# A Helical Minibinder for a DUF4783 Domain

A tyrosine lies amid the strands of this DUF4783 domain-containing protein, in an aromatic patch bordered by acidic and basic side chains. A 94-residue minibinder was modelled against this surface.

Target sequence: MKNLIFLMFLVPAIAFANNQQNNPALEAISTALGAGDVNALSKYLADNVEISIQDKEQTYAKAKAMEVLKGFFDSNKPKAFAQVHKGQSRENSDQYCIGNLSATAGSYRVYLYLKVNGSNISIQEMRFDKE

Starting binder sequence: SEAMEELIEKLELATKRLLLFYPQFEKMFREFTKEVAEKAKEIAEEGGEEEEIEELLEEIEEQEKLWGQLGDEFIITFFKQVKTIVERFFEKLQ

Predicted complex (target, then binder):
């Protein structure tokens, strides 16, 4: 990405006018992550969700994903979650968020991929990398 | 072969998702993921030596660091995903 600044300079600023968006679902997900509230998160989990914790990745049905997340939060009790970087695809409105989860055993870099189908927003992938 | 099909499928999904946000880099990232799949296949066919696996993972990490110097967190995540996918591939061959 050595030429990202050149590309933005050469591409008119209007190409990025829709890169920022208020997202109540993402705010609810952020709050749930910071509280370790698996029940609140479950409202946004896809039927099948990919979860990666420290490079151990699997795809889980929603009910199993909830068990995995509960185990993770029991071992890593969250204190706070802060959004660091986010974006929205122009093509299909899918979104991503990268944030920092502060927990009892240390901090995690968290990646979220959100699929957007009209008003339905679901977490398709979650990745937790210890910092 | 099942492991190879999963490797290709997961790399394609990760690449497709990246290109929804960075379509201008399509050629670059499709060539990269093609090379990763080809090297993983070659290593597997030659016996899956740990040194060769580690060398491939180091190449992916070098790309992550290069792009990370430019501060793009989504592209950094893509390389972390590629590394995980490759690690899973070789774990399944054990």
């Amino acid at each position: 990405m050595k030429n990202l600044i050149f590309l933005m300079f050469l591409v008119p600023a209007i190409a990025f006018a829709n890169n920022q968006q208020n997202n109540p679902a993402l705010e609810a997900i952020s709050t749930a992550l910071g509280a370790g509230d698996v029940n609140a998160l479950s409202k946004y989990l896809a039927d099948n969700v990919e979860i990666s914790i420290q490079d151990k990745e699997q795809t889980y049905a929603k009910a199993k994903a909830m068990e995995v997340l509960k185990g993770f939060f029991d071992s890593n009790k969250p204190k706070a979650f802060a959004q660091v970087h986010k974006g929205q695809s122009r093509e299909n409105s899918d979104q991503y968020c990268i944030g920092n989860l502060s927990a009892t055993a240390g901090s995690y870099r968290v990646y979220l991929y959100l699929k957007v189908n009209g008003s339905n927003i679901s977490i398709q992938e979650m990745r937790f990398d210890k910092e | 072969s099942e492991a190879m099909e999963e490797l290709i499928e997961k790399l394609e999904l990760a690449t497709k998702r990246l290109l929804l946000f960075y379509p201008q880099f399509e050629k670059m990232f499709r060539e990269f993921t093609k090379e990763v799949a080809e090297k993983a296949k070659e290593i597997a066919e030659e016996g899956g030596e740990e040194e060769e696996i580690e060398e491939l993972l180091e190449e992916i990490e070098e790309q992550e660091k290069l792009w990370g110097q430019l501060g793009d967190e989504f592209i950094i995540t893509f390389f972390k995903q590629v590394k995980t996918i490759v690690e899973r591939f070789f774990e399944k061959l054990q």

In the starting model, binder helices 1 and 4 lay across the strands, and both touched that tyrosine, target Tyr96. All structures and binding outcomes here were computed, and none was measured. Each mutant was made from, and compared with, the best binder so far, called the baseline.

## The aromatic patch and its borders

Leu20Met, in helix 1, scored below the baseline. The leucine had rested against target loop residues Glu91 and Asn92, and the mutant could not be placed reliably. A compact, branched side chain may suit this loop better than flexible methionine.

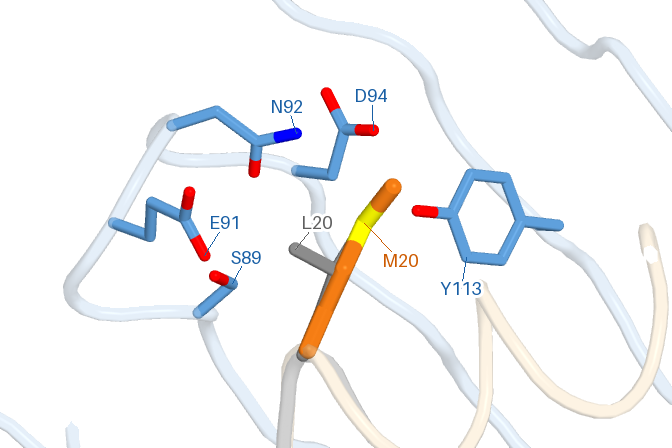
Leu20Met is overlaid on the baseline pose near target Glu91 and Asn92, with the old side chain gray, the new one orange and target residues blue. The close-ups each come from a single predicted structure, whose polar contacts are dashed; the text goes by what most predictions agree on, which may be fewer bonds.

Phe74Leu, in helix 4, was strongly favored by the calculation and became the baseline. Phenylalanine had touched target Tyr96 and Tyr111, whereas leucine kept only Tyr96; elsewhere, binder Lys39 reached target Met1. The smaller side chain perhaps let the helix settle more comfortably against the strands.

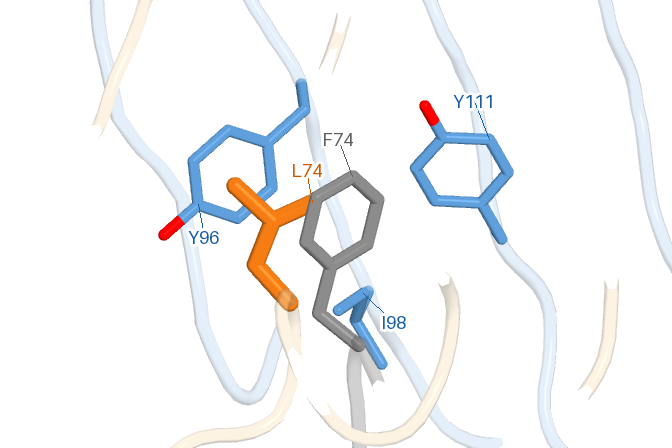
Phe74Leu is shown with target Tyr96, Ile98 and Tyr111.

Leu13Pro with Phe25Asn gave much lower predicted affinity. Binder Leu13 had grazed target Glu50, and binder loop residue Phe25 had contacted target Ile14. No dependable complex emerged. Proline may have disrupted helix 1, or asparagine may have cost a nonpolar contact, but the effects were not separated.

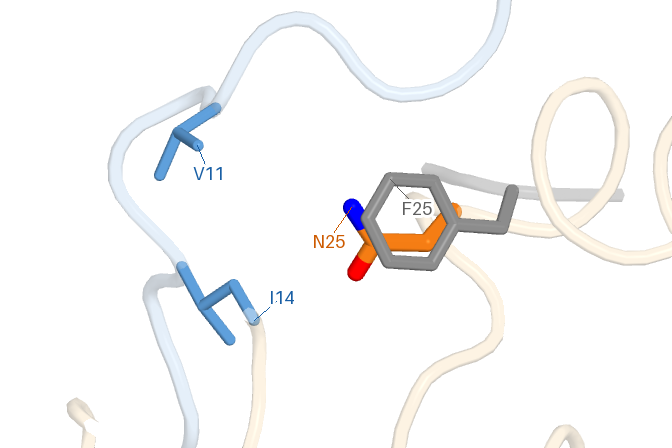
Phe25Asn is shown beside target Val11 and Ile14.

Arg17Asn, in helix 1, was far inferior by the score. Arginine had lain against target Tyr113 while forming salt bridges to Glu50 and Glu125. Short, neutral asparagine probably could do neither job, and the binder's placement became uncertain.

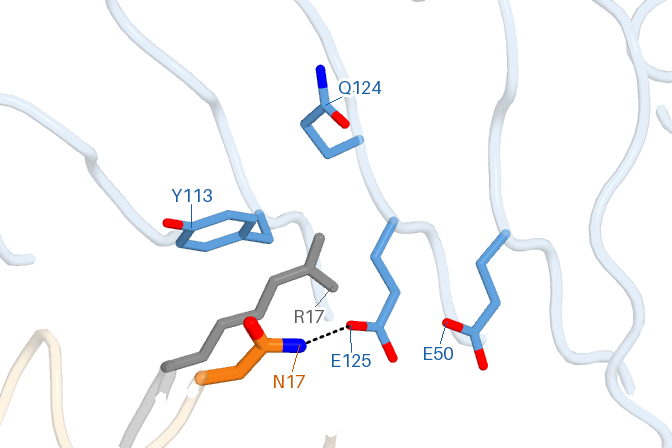
Arg17Asn appears with target Glu50, Tyr113 and Glu125.

## The target's N-terminal segment and strand face

Met28Glu, in helix 2, scored about level with the baseline and was not kept. Methionine had contacted target Leu7, while glutamate only brushed Met8, suggesting that the original contact contributed little.

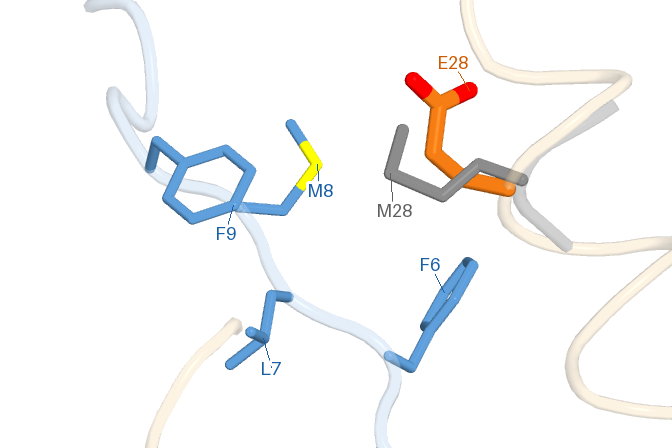
Met28Glu is shown near target Leu7 and Met8.

The calculation strongly disfavored Phe21Leu, in helix 1. The phenyl ring had nestled among target Gln88, Ser89, Gln95, Tyr96 and Tyr113, and the mutant had no trustworthy docking position. Leucine is also hydrophobic, so the site seemed to require a ring's breadth or flatness.

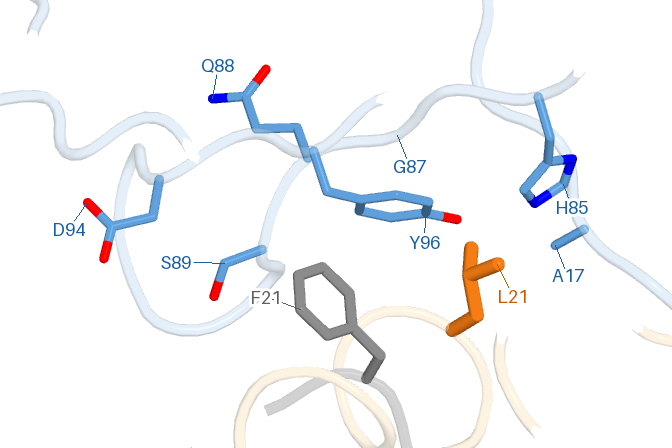
Phe21Leu is shown among target Gln88, Ser89 and Tyr96.

Arg17Lys with Phe79Met scored far below the baseline. Lysine kept the salt bridge to target Glu125 but lost Glu50 and Tyr113. Binder position 79, in helix 4, traded a glancing contact with target Leu7 for one with Met8, and binder Lys80 lost its backbone hydrogen bond to target Arg127. Losing arginine's broad guanidinium group was a plausible cause, although neither mutation was tested alone.

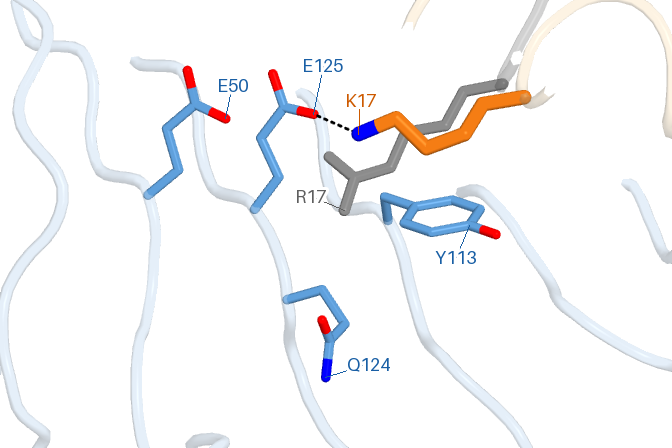
Arg17Lys appears with target Glu50, Tyr113 and Glu125.

Glu52Lys, in helix 3, left predicted affinity essentially unchanged and was set aside. Glutamate had only skimmed target Met1, and lysine found no lasting partner, which may explain why charge reversal was tolerated.

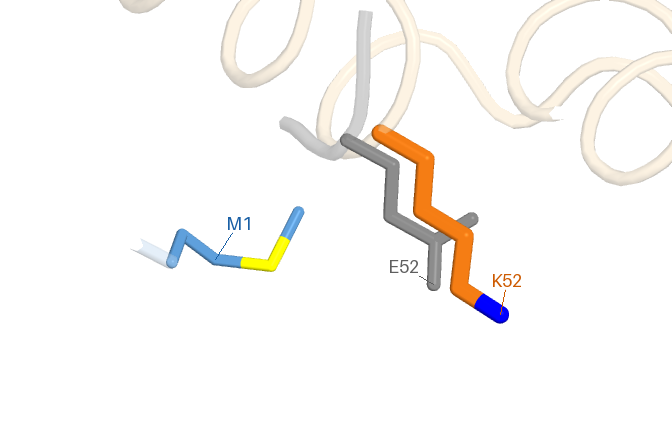
Glu52Lys is shown near target Met1.

Glu31Leu, in helix 2, was inferior by the score. Glutamate had made marginal contact with target Ile5, and leucine made no persistent contact. So small a change did not explain the result.

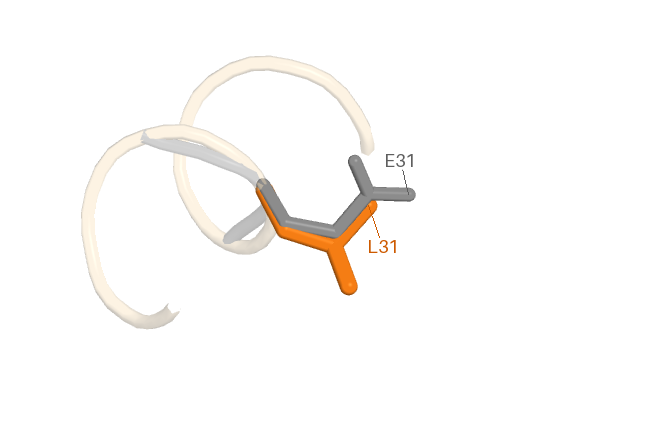
Glu31Leu is shown with the old binder overlaid on the new pose and no target residue close enough to draw.

Predicted affinity was much lower for Ile43Asp, also in helix 2. Isoleucine had touched target Met1, and the mutant complex could not be modelled with confidence. Aspartate, charged and a poor helix former, may have disturbed the binder's own fold.

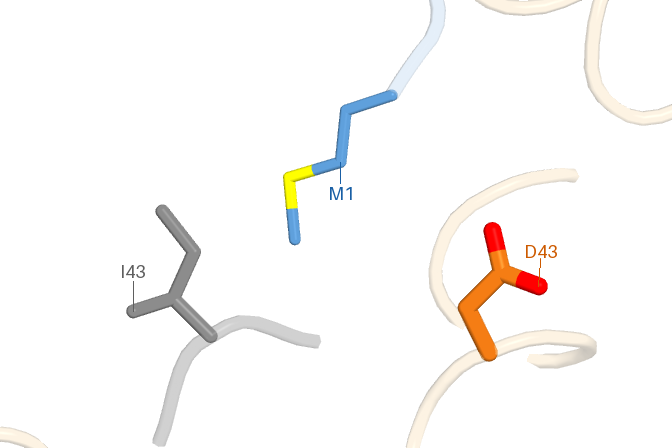
Ile43Asp is overlaid on the baseline pose near target Met1.

Trp67Ile with Glu73Trp was strongly disfavored by the calculation. In helix 3, Trp67 had contacted target Leu7. In helix 4, Glu73 had lain against target His85 and Ile98 and held Arg109 through a salt bridge and a backbone hydrogen bond. The mutant's placement was unreliable, and either mutation could have been responsible.

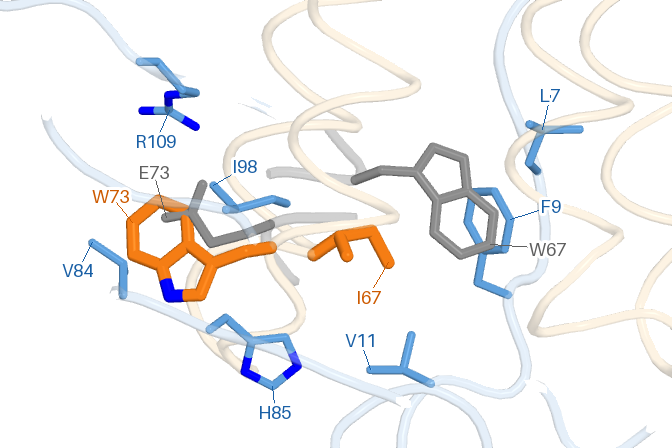
Trp67Ile and Glu73Trp appear with target Leu7, His85, Ile98 and Arg109.

Phe21Glu with Phe25Met scored far below the baseline. The pair removed the rings that had met the target's Tyr96 region and Ile14, leaving no convincing complex. A carboxylate was probably ill suited to the aromatic patch, though its share of the loss was not isolated.

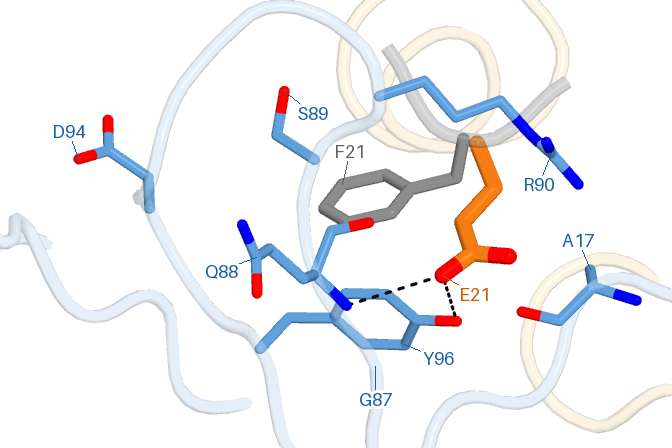
Phe21Glu is shown among target Gln88, Ser89, Asp94 and Tyr96.

## The acidic edge

Glu87Lys with Arg88Asn, in helix 4, was superior by the score, and both mutations entered the baseline. Binder Glu87 had sat near the like-charged target Asp55, with which lysine now formed a salt bridge. Binder Arg88 had hydrogen-bonded to the backbone of target Glu57, whereas asparagine only brushed Asp55 and Glu57. Turning repulsion into attraction was a plausible explanation, but the gain belonged to the pair.

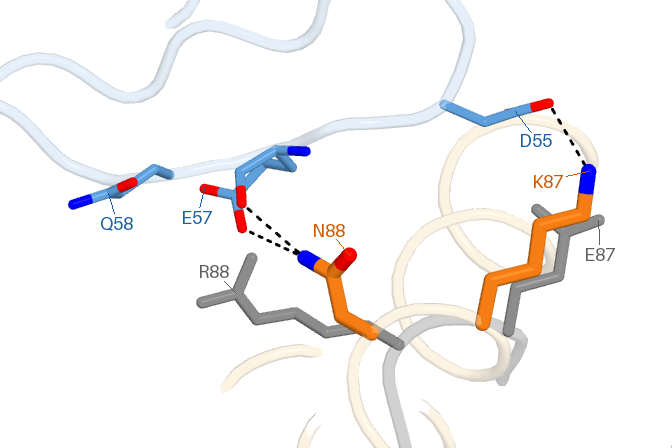
Glu87Lys and Arg88Asn appear with target Asp55 and Glu57.

Arg17Phe gave much lower predicted affinity. A phenyl ring might have replaced arginine against target Tyr113, but could not form salt bridges to Glu50 or Glu125, and no reliable arrangement was found. Bulk alone was apparently insufficient.

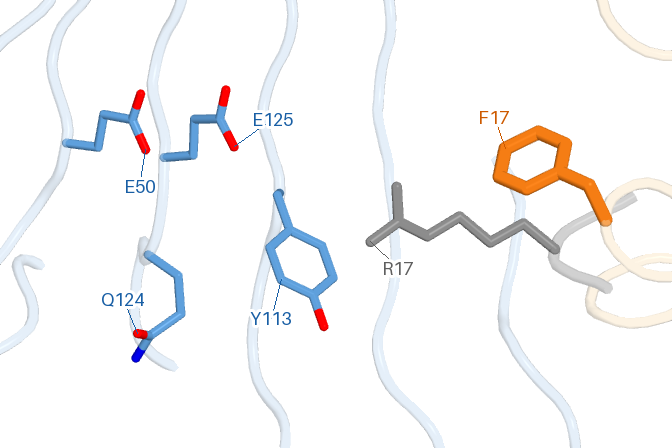
Arg17Phe appears with target Glu50, Tyr113 and Glu125.

Ile85Lys, in helix 4, scored above the baseline and was carried forward. Isoleucine had lacked a stable target partner, while lysine formed salt bridges to target Glu50 and Glu57. Binder Arg17 and Lys10 lost their respective bridges to those residues, so the new lysine may have been better placed to serve them. Binder Lys39 and Leu70 also gained contacts with target Leu4 and Val11.

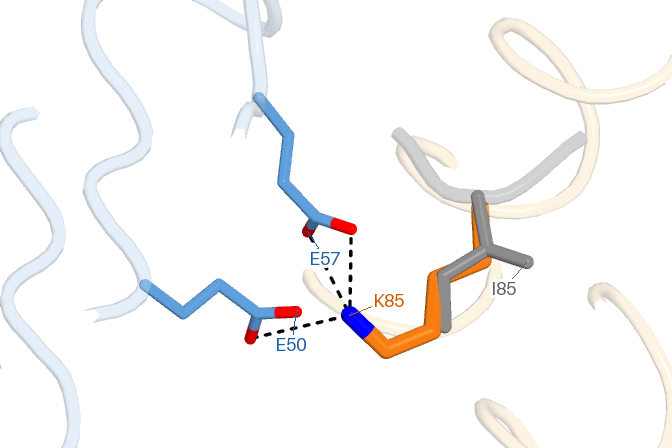
Ile85Lys is shown with target Glu50 and Glu57.

## The central strands and the periphery

Phe21His was disfavored by the calculation. Histidine stayed against target Gln88, Ser89 and Tyr96 but lost Gln95 and Tyr113. Its smaller, more polar ring seemed a partial substitute, consistent with the heavier penalty for leucine on an earlier baseline.

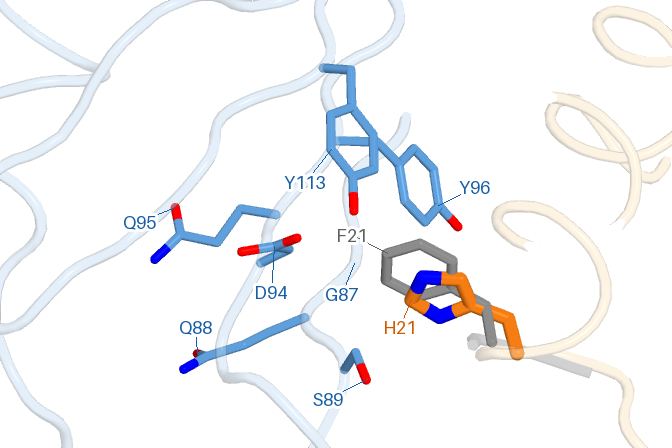
Phe21His is shown among target Gln88, Ser89, Gln95, Tyr96 and Tyr113.

Ile43Leu was indistinguishable from the baseline by the score and was not adopted. Neither side chain touched the target consistently in this background. Tolerance of leucine, but not aspartate, suggested a nonpolar role within the binder.

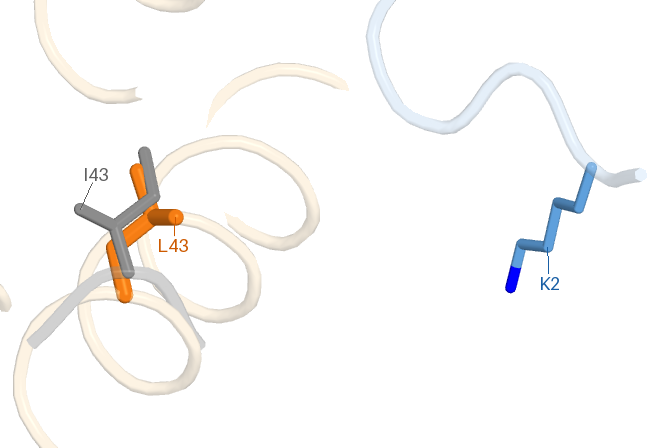
Ile43Leu is shown near target Lys2.

Thr77Arg, in helix 4, was far inferior by the score. Threonine had hydrogen-bonded to target Arg109 and touched Tyr111. Arginine kept Tyr111 and gained a salt bridge to target Asp129, but the binder shifted: its Glu73 lost the backbone hydrogen bond to target Arg109, and its Lys85 approached the like-charged target Arg127. Accommodating the long side chain probably cost more than the new bridge returned.

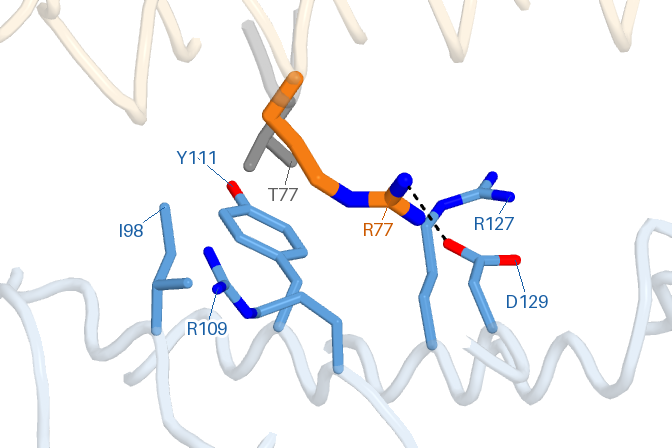
Thr77Arg appears with target Arg109, Tyr111, Arg127 and Asp129.

## The whole interface

The best design carried Phe74Leu, Ile85Lys, Glu87Lys and Arg88Asn. It scored far above the starting binder, and its interface was predicted with confidence.

Final binder sequence: SEAMEELIEKLELATKRLLLFYPQFEKMFREFTKEVAEKAKEIAEEGGEEEEIEELLEEIEEQEKLWGQLGDELIITFFKQVKTKVKNFFEKLQ

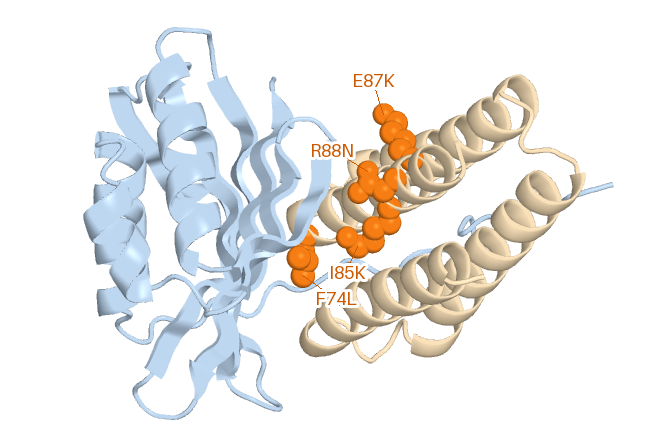
The final complex is shown with the target pale blue, the binder pale orange and side chains that differ from the start as orange spheres.

On binder helix 1, the predictions favored phenylalanine at position 21 against the aromatic patch, arginine at 17 spanning target Tyr113 and Glu125, and leucine at 20. On helix 4, they favored leucine at 74 and small, hydrogen-bonding threonine at 77, with Glu73 retained beside target Arg109. Facing target Glu50, Asp55 and Glu57, they favored lysines at binder positions 85 and 87, the latter tested only alongside Asn88.

The calculations argued against removing the ring at binder position 21, replacing arginine at 17, putting a long, charged side chain at 77 or placing aspartate at 43. Proline within helix 1 was also suspect. Overall, they favored a close fit over the target's tyrosines and positive charge along its acidic edge.